Target, an acyltransferase from Microbacteriaceae (possibly a single domain of it): MDERVRMHSSDEAPIELADDVNIYRGAELFGPLTIGRGTFLNRDVYVKPGVTFGVRVAVGPFTRFLTEGHEIGVRASRAGKKNSKPIRVEDGAWIGGDVTVLGGVTIGAGSVVASGSLVNRDVPPNAVVAGVPARLVRTIGAEANPVPPEDEQAVPDGRIRRWLSLGR

Starting design, an 85-residue minibinder: HHDHDLSDDSEDLAEMAEGMMDRLEEYLSDPGVPKITDKELVELADFYHALGRIAADEDVDDEEAERMFDRYDKLLMRIAISQNS

Computed backbone of the complex, before any changes:
Amino acid sequence: MDERVRMHSSDEAPIELADDVNIYRGAELFGPLTIGRGTFLNRDVYVKPGVTFGVRVAVGPFTRFLTEGHEIGVRASRAGKKNSKPIRVEDGAWIGGDVTVLGGVTIGAGSVVASGSLVNRDVPPNAVVAGVPARLVRTIGAEANPVPPEDEQAVPDGRIRRWLSLGR
Amino acid sequence: HHDHDLSDDSEDLAEMAEGMMDRLEEYLSDPGVPKITDKELVELADFYHALGRIAADEDVDDEEAERMFDRYDKLLMRIAISQNS
Repeated sequence: MDERVRMHSSDEAPIELADDVNIYRGAELFGPLTIGRGTFLNRDVYVKPGVTFGVRVAVGPFTRFLTEGHEIGVRASRAGKKNSKPIRVEDGAWIGGDVTVLGGVTIGAGSVVASGSLVNRDVPPNAVVAGVPARLVRTIGAEANPVPPEDEQAVPDGRIRRWLSLGR
Repeated sequence: HHDHDLSDDSEDLAEMAEGMMDRLEEYLSDPGVPKITDKELVELADFYHALGRIAADEDVDDEEAERMFDRYDKLLMRIAISQNS
């Protein structure tokens, strides 16, 4: 059975993929979207418009980046005006599966977001967060945070993993 | 060890990598991160990246994949022992 990656882009809302980006089956992505080198999005990841992923980010399956919502409207319709707040996921972050990330959040470099978390506030660099809503569990110490190499491992073949082929 | 079973079918490698990633996701589930050292957590994150490449990229070298699977098994064994001590 063929499971596609769905990409929704335009000249005004481009999807920009760097080298060595891998997007697994069933993902659905909306531009504007930037994805840095070596980043991996697992199956069925859902990315609404206005997300920036840094380099070497990993995202678990079924995780959703929800930049769009509505202001609370009048009694006749509580889903009022649309709003959109960007999401940034900085270098080296590992976001688990079934995570929900709300608009306006920055997930800091090297941070870890436990599977099943709801992220409604910024995550500091090197923080490990978990829960609904996500709370700090610990901070990864400097001795465990070497600077990621820019060597062959980060761009082993220099090719983007035929990102459209995952939509098969 | 005779590695030919993994090297004979790239879809088998992808399925194995997928399963390993799913197990790492369970490790990372609520109530949060398991009791492991910061260094072990970073190692798991590195393996998740490597496994994602194997799952998504049919061109991955079989020998490289096998080395990663072996390192993954050894890492999980170390963590399991420390959790029980």

The site was a largely nonpolar patch around target F40, A58, W94 and V112, bordered by Y24, R25 and R43 on one side and R138 on the other. Two binder helices lay across it, presenting M21, L24, L28, L41, L44 and Y48 to its nonpolar surface. Binder E18, D22 and D38 formed salt bridges with target R25, R43 and R138, respectively. All structures and outcomes here were computed, and none rests on a binding measurement.

## Design 1: E58I

E58I scored far below the starting design, which remained the working design. Binder E58, in a loop, had only grazed target R161, yet with isoleucine there the complex could not be placed confidently. So faint a contact did not explain so large a drop.

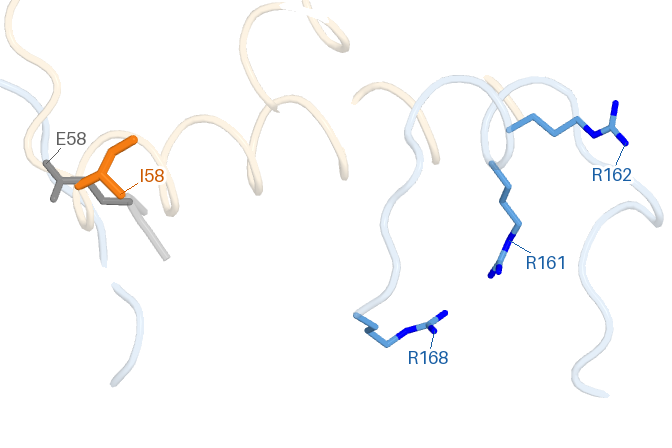
E58I near target R161, R162 and R168, with the old side chain gray, the new one orange and target residues blue. Throughout, dashed lines are the polar contacts of just the one model drawn; only those that persist from model to model count as bonds in the text.

## Design 2: R53P

R53P scored about level with the working design and was not kept. Binder R53, in helix 2, had no stable contact with the target. Proline brushed target N22, while binder Y48 lost its packing against target F40. Proline often disrupts helices, but carried no clear net cost here.

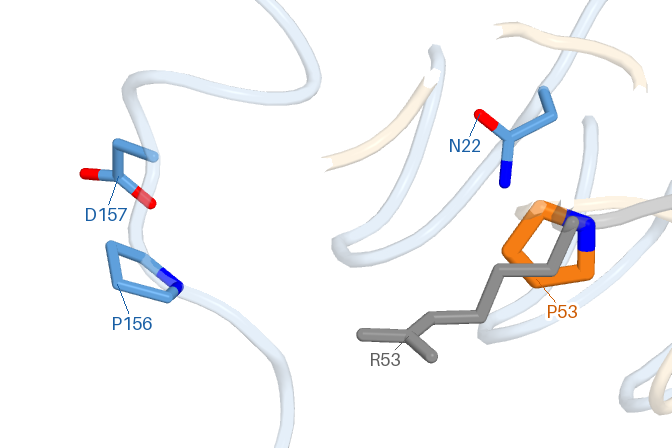
R53P with target N22, P156 and D157.

## Design 3: E18R + E58Q

This pair scored below the working design. In helix 1, binder E18 had packed against and hydrogen-bonded to target Y24, besides pairing with target R25. Arginine kept only the packing and brought a positive charge close to R25. Binder Q58 lightly touched target D20 and N22. Charge repulsion was a plausible cause, though the two replacements were not separated.

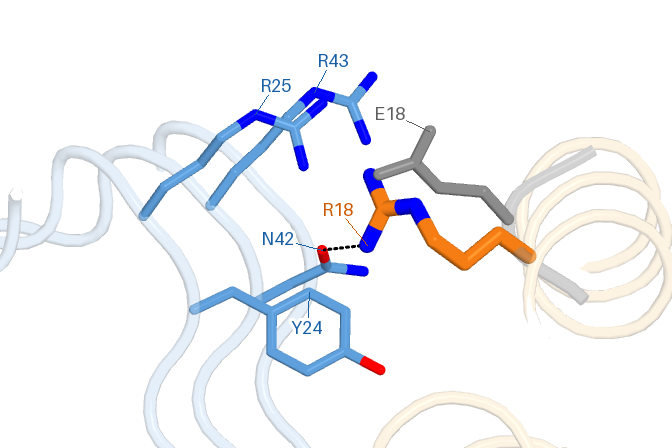
E18R with target Y24, R25, N42 and R43.

## Design 4: E18I

On its own, E18I scored far below the working design and gave no reliable pose. Isoleucine could supply neither the hydrogen bond to target Y24 nor the salt bridge to target R25, suggesting that this position needed glutamate's polar end as well as its bulk.

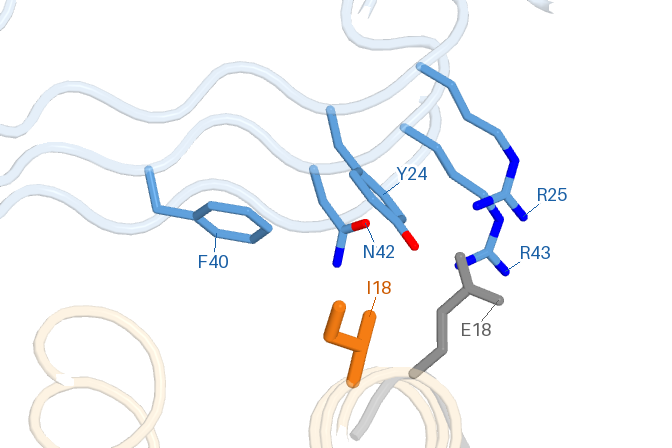
E18I laid onto the earlier pose, with target Y24, R25, F40, N42 and R43.

## Design 5: E18V + D38R

Together, E18V + D38R scored far below the working design, and the binder's placement became uncertain. Valine removed the acid facing target R25. Binder D38, in helix 2, had paired with target R138, packed against I140 and hydrogen-bonded to the G141 backbone, and arginine reversed its charge. Either loss could have been responsible.

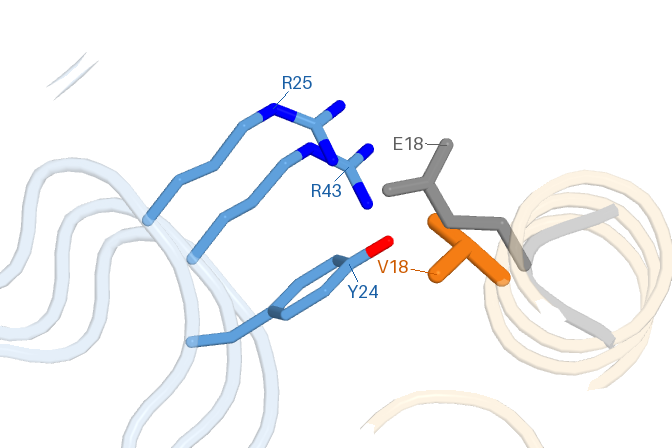
E18V laid onto the earlier pose, with target Y24, R25 and R43.

## Design 6: I36P

With I36P, the design scored far below the working design and lacked a dependable pose. Binder I36, in the loop before helix 2, had hydrogen-bonded to target R138 through its backbone. Proline has no amide hydrogen and restricts backbone angles, either of which might have disturbed that bond.

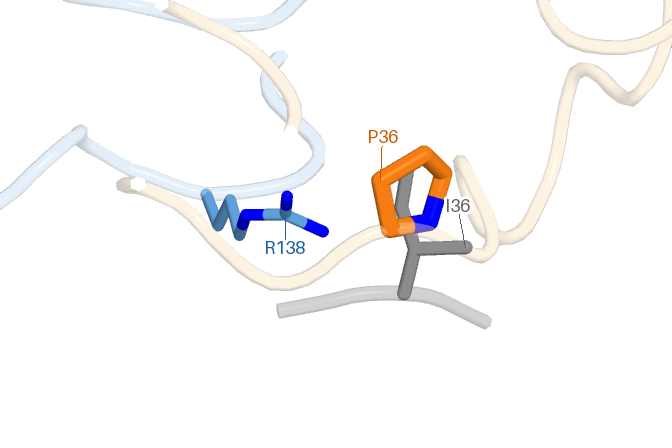
I36P beside target R138.

## Design 7: E58S

E58S scored far below the working design, again without a trustworthy pose. A small polar residue thus failed at binder position 58, as a nonpolar one had. The negative charge may have mattered, although glutamate's slight contact with target R161 was thin evidence, and the design containing Q58 had kept a pose.

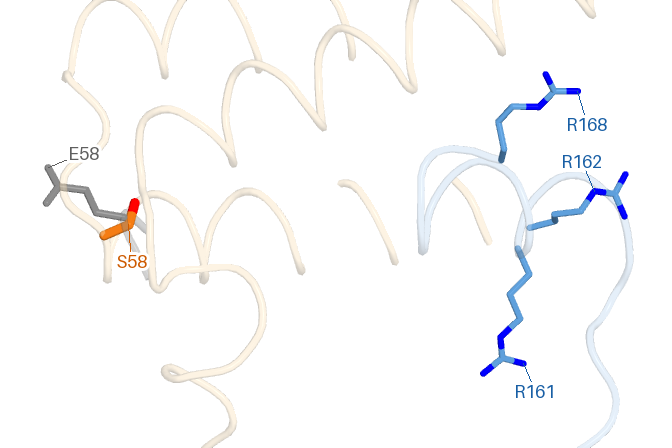
E58S near target R161, R162 and R168.

## Design 8: Y48K + A55S

Y48K + A55S scored far below the working design, and no convincing complex emerged. Binder Y48 had packed against target F40, A58 and W94 and hydrogen-bonded to N42. Binder A55 had rested against target Y24, bonding to it through its own backbone. Trading an aromatic ring for a charge on the nonpolar patch seemed the likelier cause, but was not tested alone.

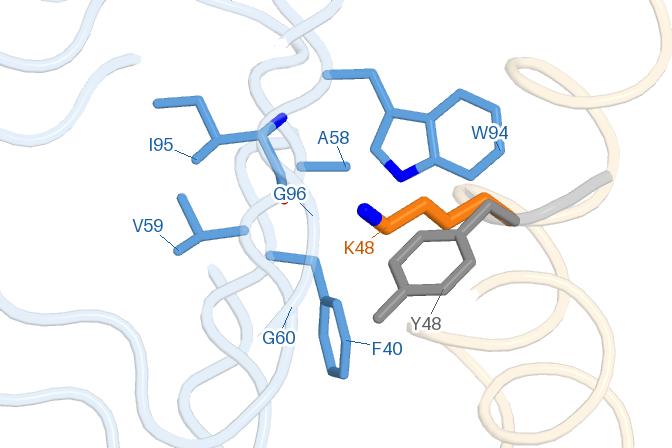
Y48K laid onto the earlier pose, with target residues including F40, A58 and W94.

## Design 9: L28T + S29E + D59Q

These replacements scored far below the working design and left the pose unresolved. Binder L28, in helix 1, had packed against target W94, V112 and A114. Of the two binder loop residues, S29 had just reached target S115 and D59 had no lasting contact. The smaller, more polar threonine probably covered the patch less well, though the other replacements may have contributed.

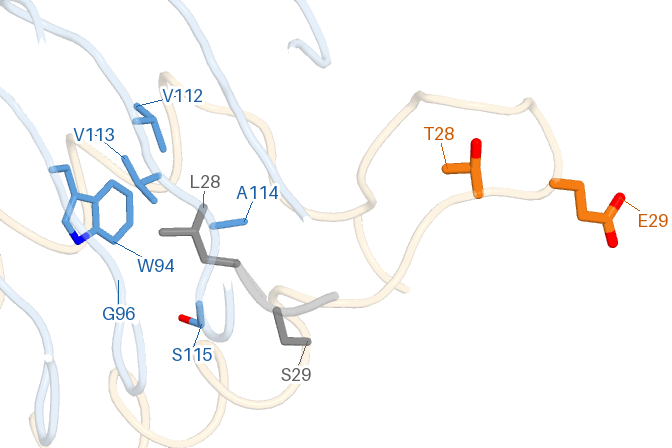
L28T and S29E laid onto the earlier pose, with target residues including W94, V112, A114 and S115.

## Design 10: R53Y + E58P

The combination R53Y + E58P scored far below the working design, with no credible placement. Neither original binder residue had made a substantial contact, so the interface offered little explanation. Every design that replaced E58 had scored lower, which cast suspicion on that position without clearing Y53.

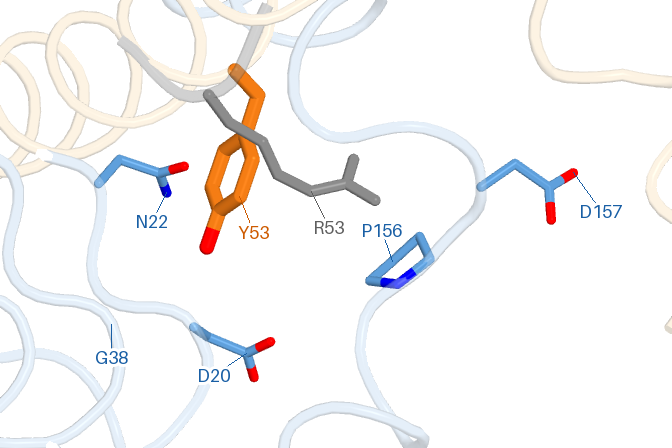
R53Y with target D20, N22, G38, P156 and D157.

## Design 11: H49L + A56N

H49L + A56N scored far above the working design and took its place. Both positions were in helix 2. Binder H49 had packed against target R56, V57 and A58 and hydrogen-bonded to the R56 backbone, whereas leucine kept just the packing on R56 and A58. Binder N56 retained alanine's packing against target N22 and added a hydrogen bond to it. Elsewhere, binder E25 lost its backbone hydrogen bond to target S115.

Leucine may have suited the nonpolar surface better, and asparagine offered a polar partner at the rim, but the gain belonged to the pair.

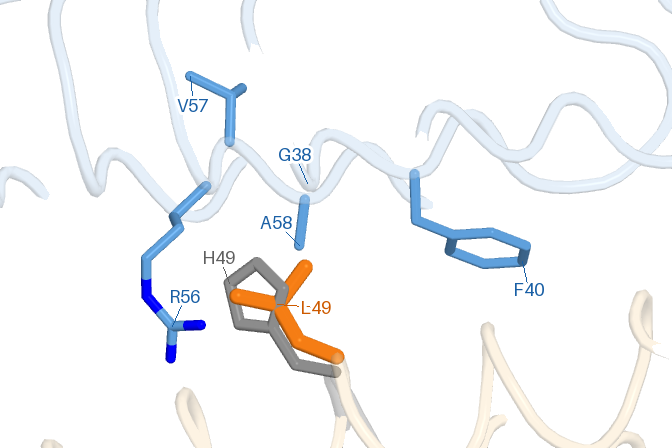
H49L with target G38, F40, R56, V57 and A58.

## Design 12: A45H

Added to that pair, A45H scored above the working design and was carried forward. Binder A45, in helix 2, had packed only against target W94. Histidine kept this contact, reached target G92 and hydrogen-bonded to the backbone of target R56, as binder H49 once had. The pose shifted, bringing binder V33 against target V128. The larger, polar ring probably helped by filling space while satisfying a backbone group.

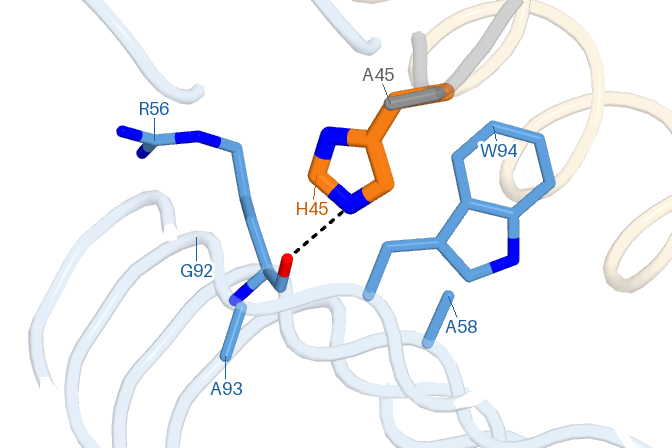
A45H with target R56, A58, G92, A93 and W94.

## Design 13: V42I + D46N

V42I + D46N scored below the working design and was dropped. Binder I42 packed against target A144 and N145, just as valine had. Binder N46 hydrogen-bonded to target R56, where aspartate had made no persistent contact, and the pose shifted. The contacts did not account for the decline, though losing an acid near an arginine may have played a part.

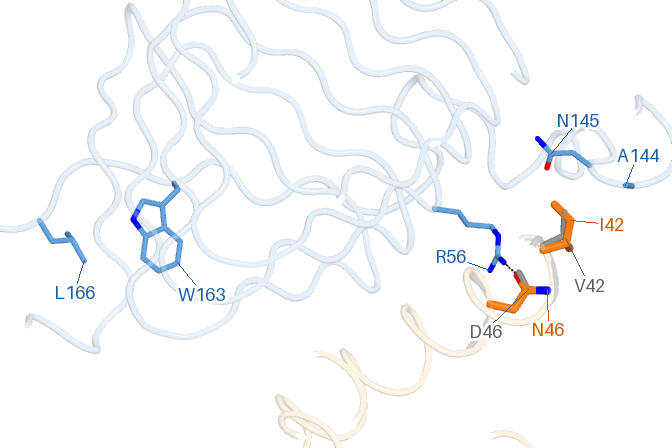
V42I and D46N with target R56, A144, N145, W163 and L166.

## Design 14: G32R + N56A + M68H

This set scored far below the working design. Binder N56 had hydrogen-bonded to target N22 and packed against N22 and Y24, while alanine kept only the N22 packing. Binder positions 32, in a loop, and 68, in helix 3, had no consistent target contact before or after. The result fitted a useful role for asparagine, but the binder adopted a different pose, and the other replacements could have acted indirectly.

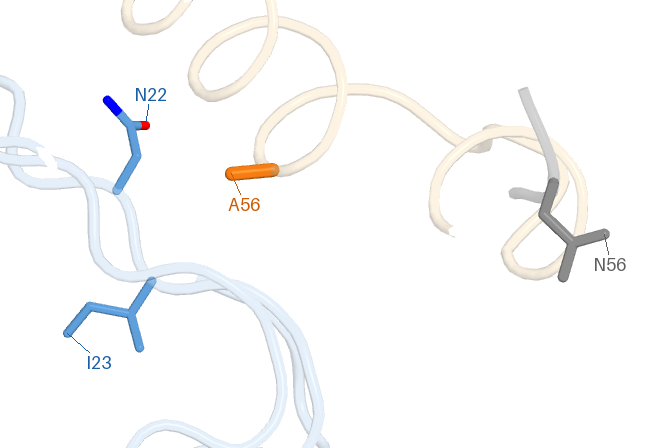
N56A near target N22 and I23, with the old binder laid onto the new pose.

## Design 15: D30A + I36L + A50K

D30A + I36L + A50K scored above the working design and replaced it. Binder A30, in a loop, lightly touched target A114, S115 and A130, where aspartate had made no regular contact. Binder L36 preserved the backbone hydrogen bond to target R138, and binder position 50 still did not engage the target. The pose shifted, restoring the packing of binder L28 against target V112. Removing a charge beside nonpolar surface may have helped, though no replacement was isolated.

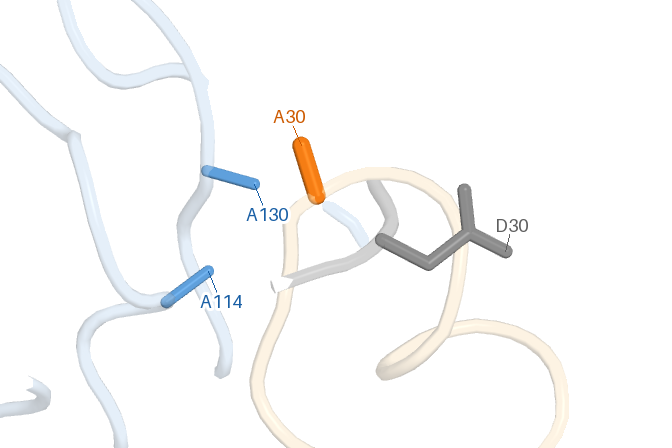
D30A with target A114 and A130.

## What the predictions favored

Design 15 was the best overall, scoring far above the start with a confidently predicted interface. It carried D30A + I36L + A45H + H49L + A50K + A56N.

Final sequence: HHDHDLSDDSEDLAEMAEGMMDRLEEYLSAPGVPKLTDKELVELHDFYLKLGRIANDEDVDDEEAERMFDRYDKLLMRIAISQNS

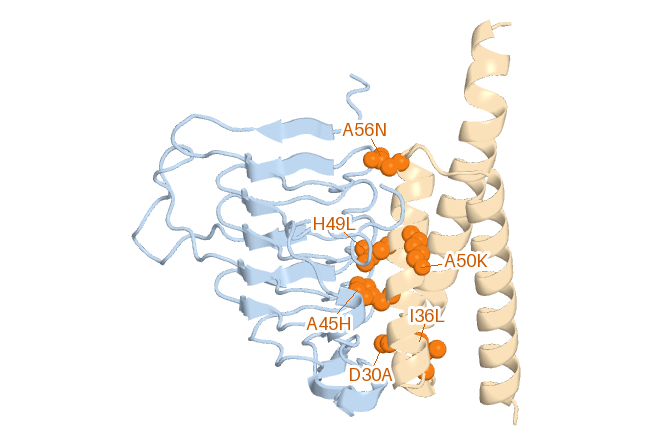
The final complex, with the target pale blue, the binder pale orange and side chains that differ from the start as orange spheres.

The predictions favored nonpolar cover for the target's central patch: binder M21 on F40, L28 and L44 on W94, L49 on A58, and the Y48 ring across all three. Around it they favored side chains able to hydrogen-bond, with binder E25 meeting target G97 and S115, H45 meeting the target R56 backbone, and N56 meeting target N22. Of the retained replacements, only A45H was tested alone.

Acids faced the target's arginines in the final model: binder E18 paired with R25 and R43, D22 with R43, D38 with R138, and D46 with R56. Binder L36 and T37 also held target R138 through their backbones.

The predictions argued against replacing binder E18, putting proline at 36, or changing E58 despite its slight contact. Less certainly, because these came in combinations, they disfavored a positive charge at 38 or 48, a small polar residue at 28, and a return to alanine at 56.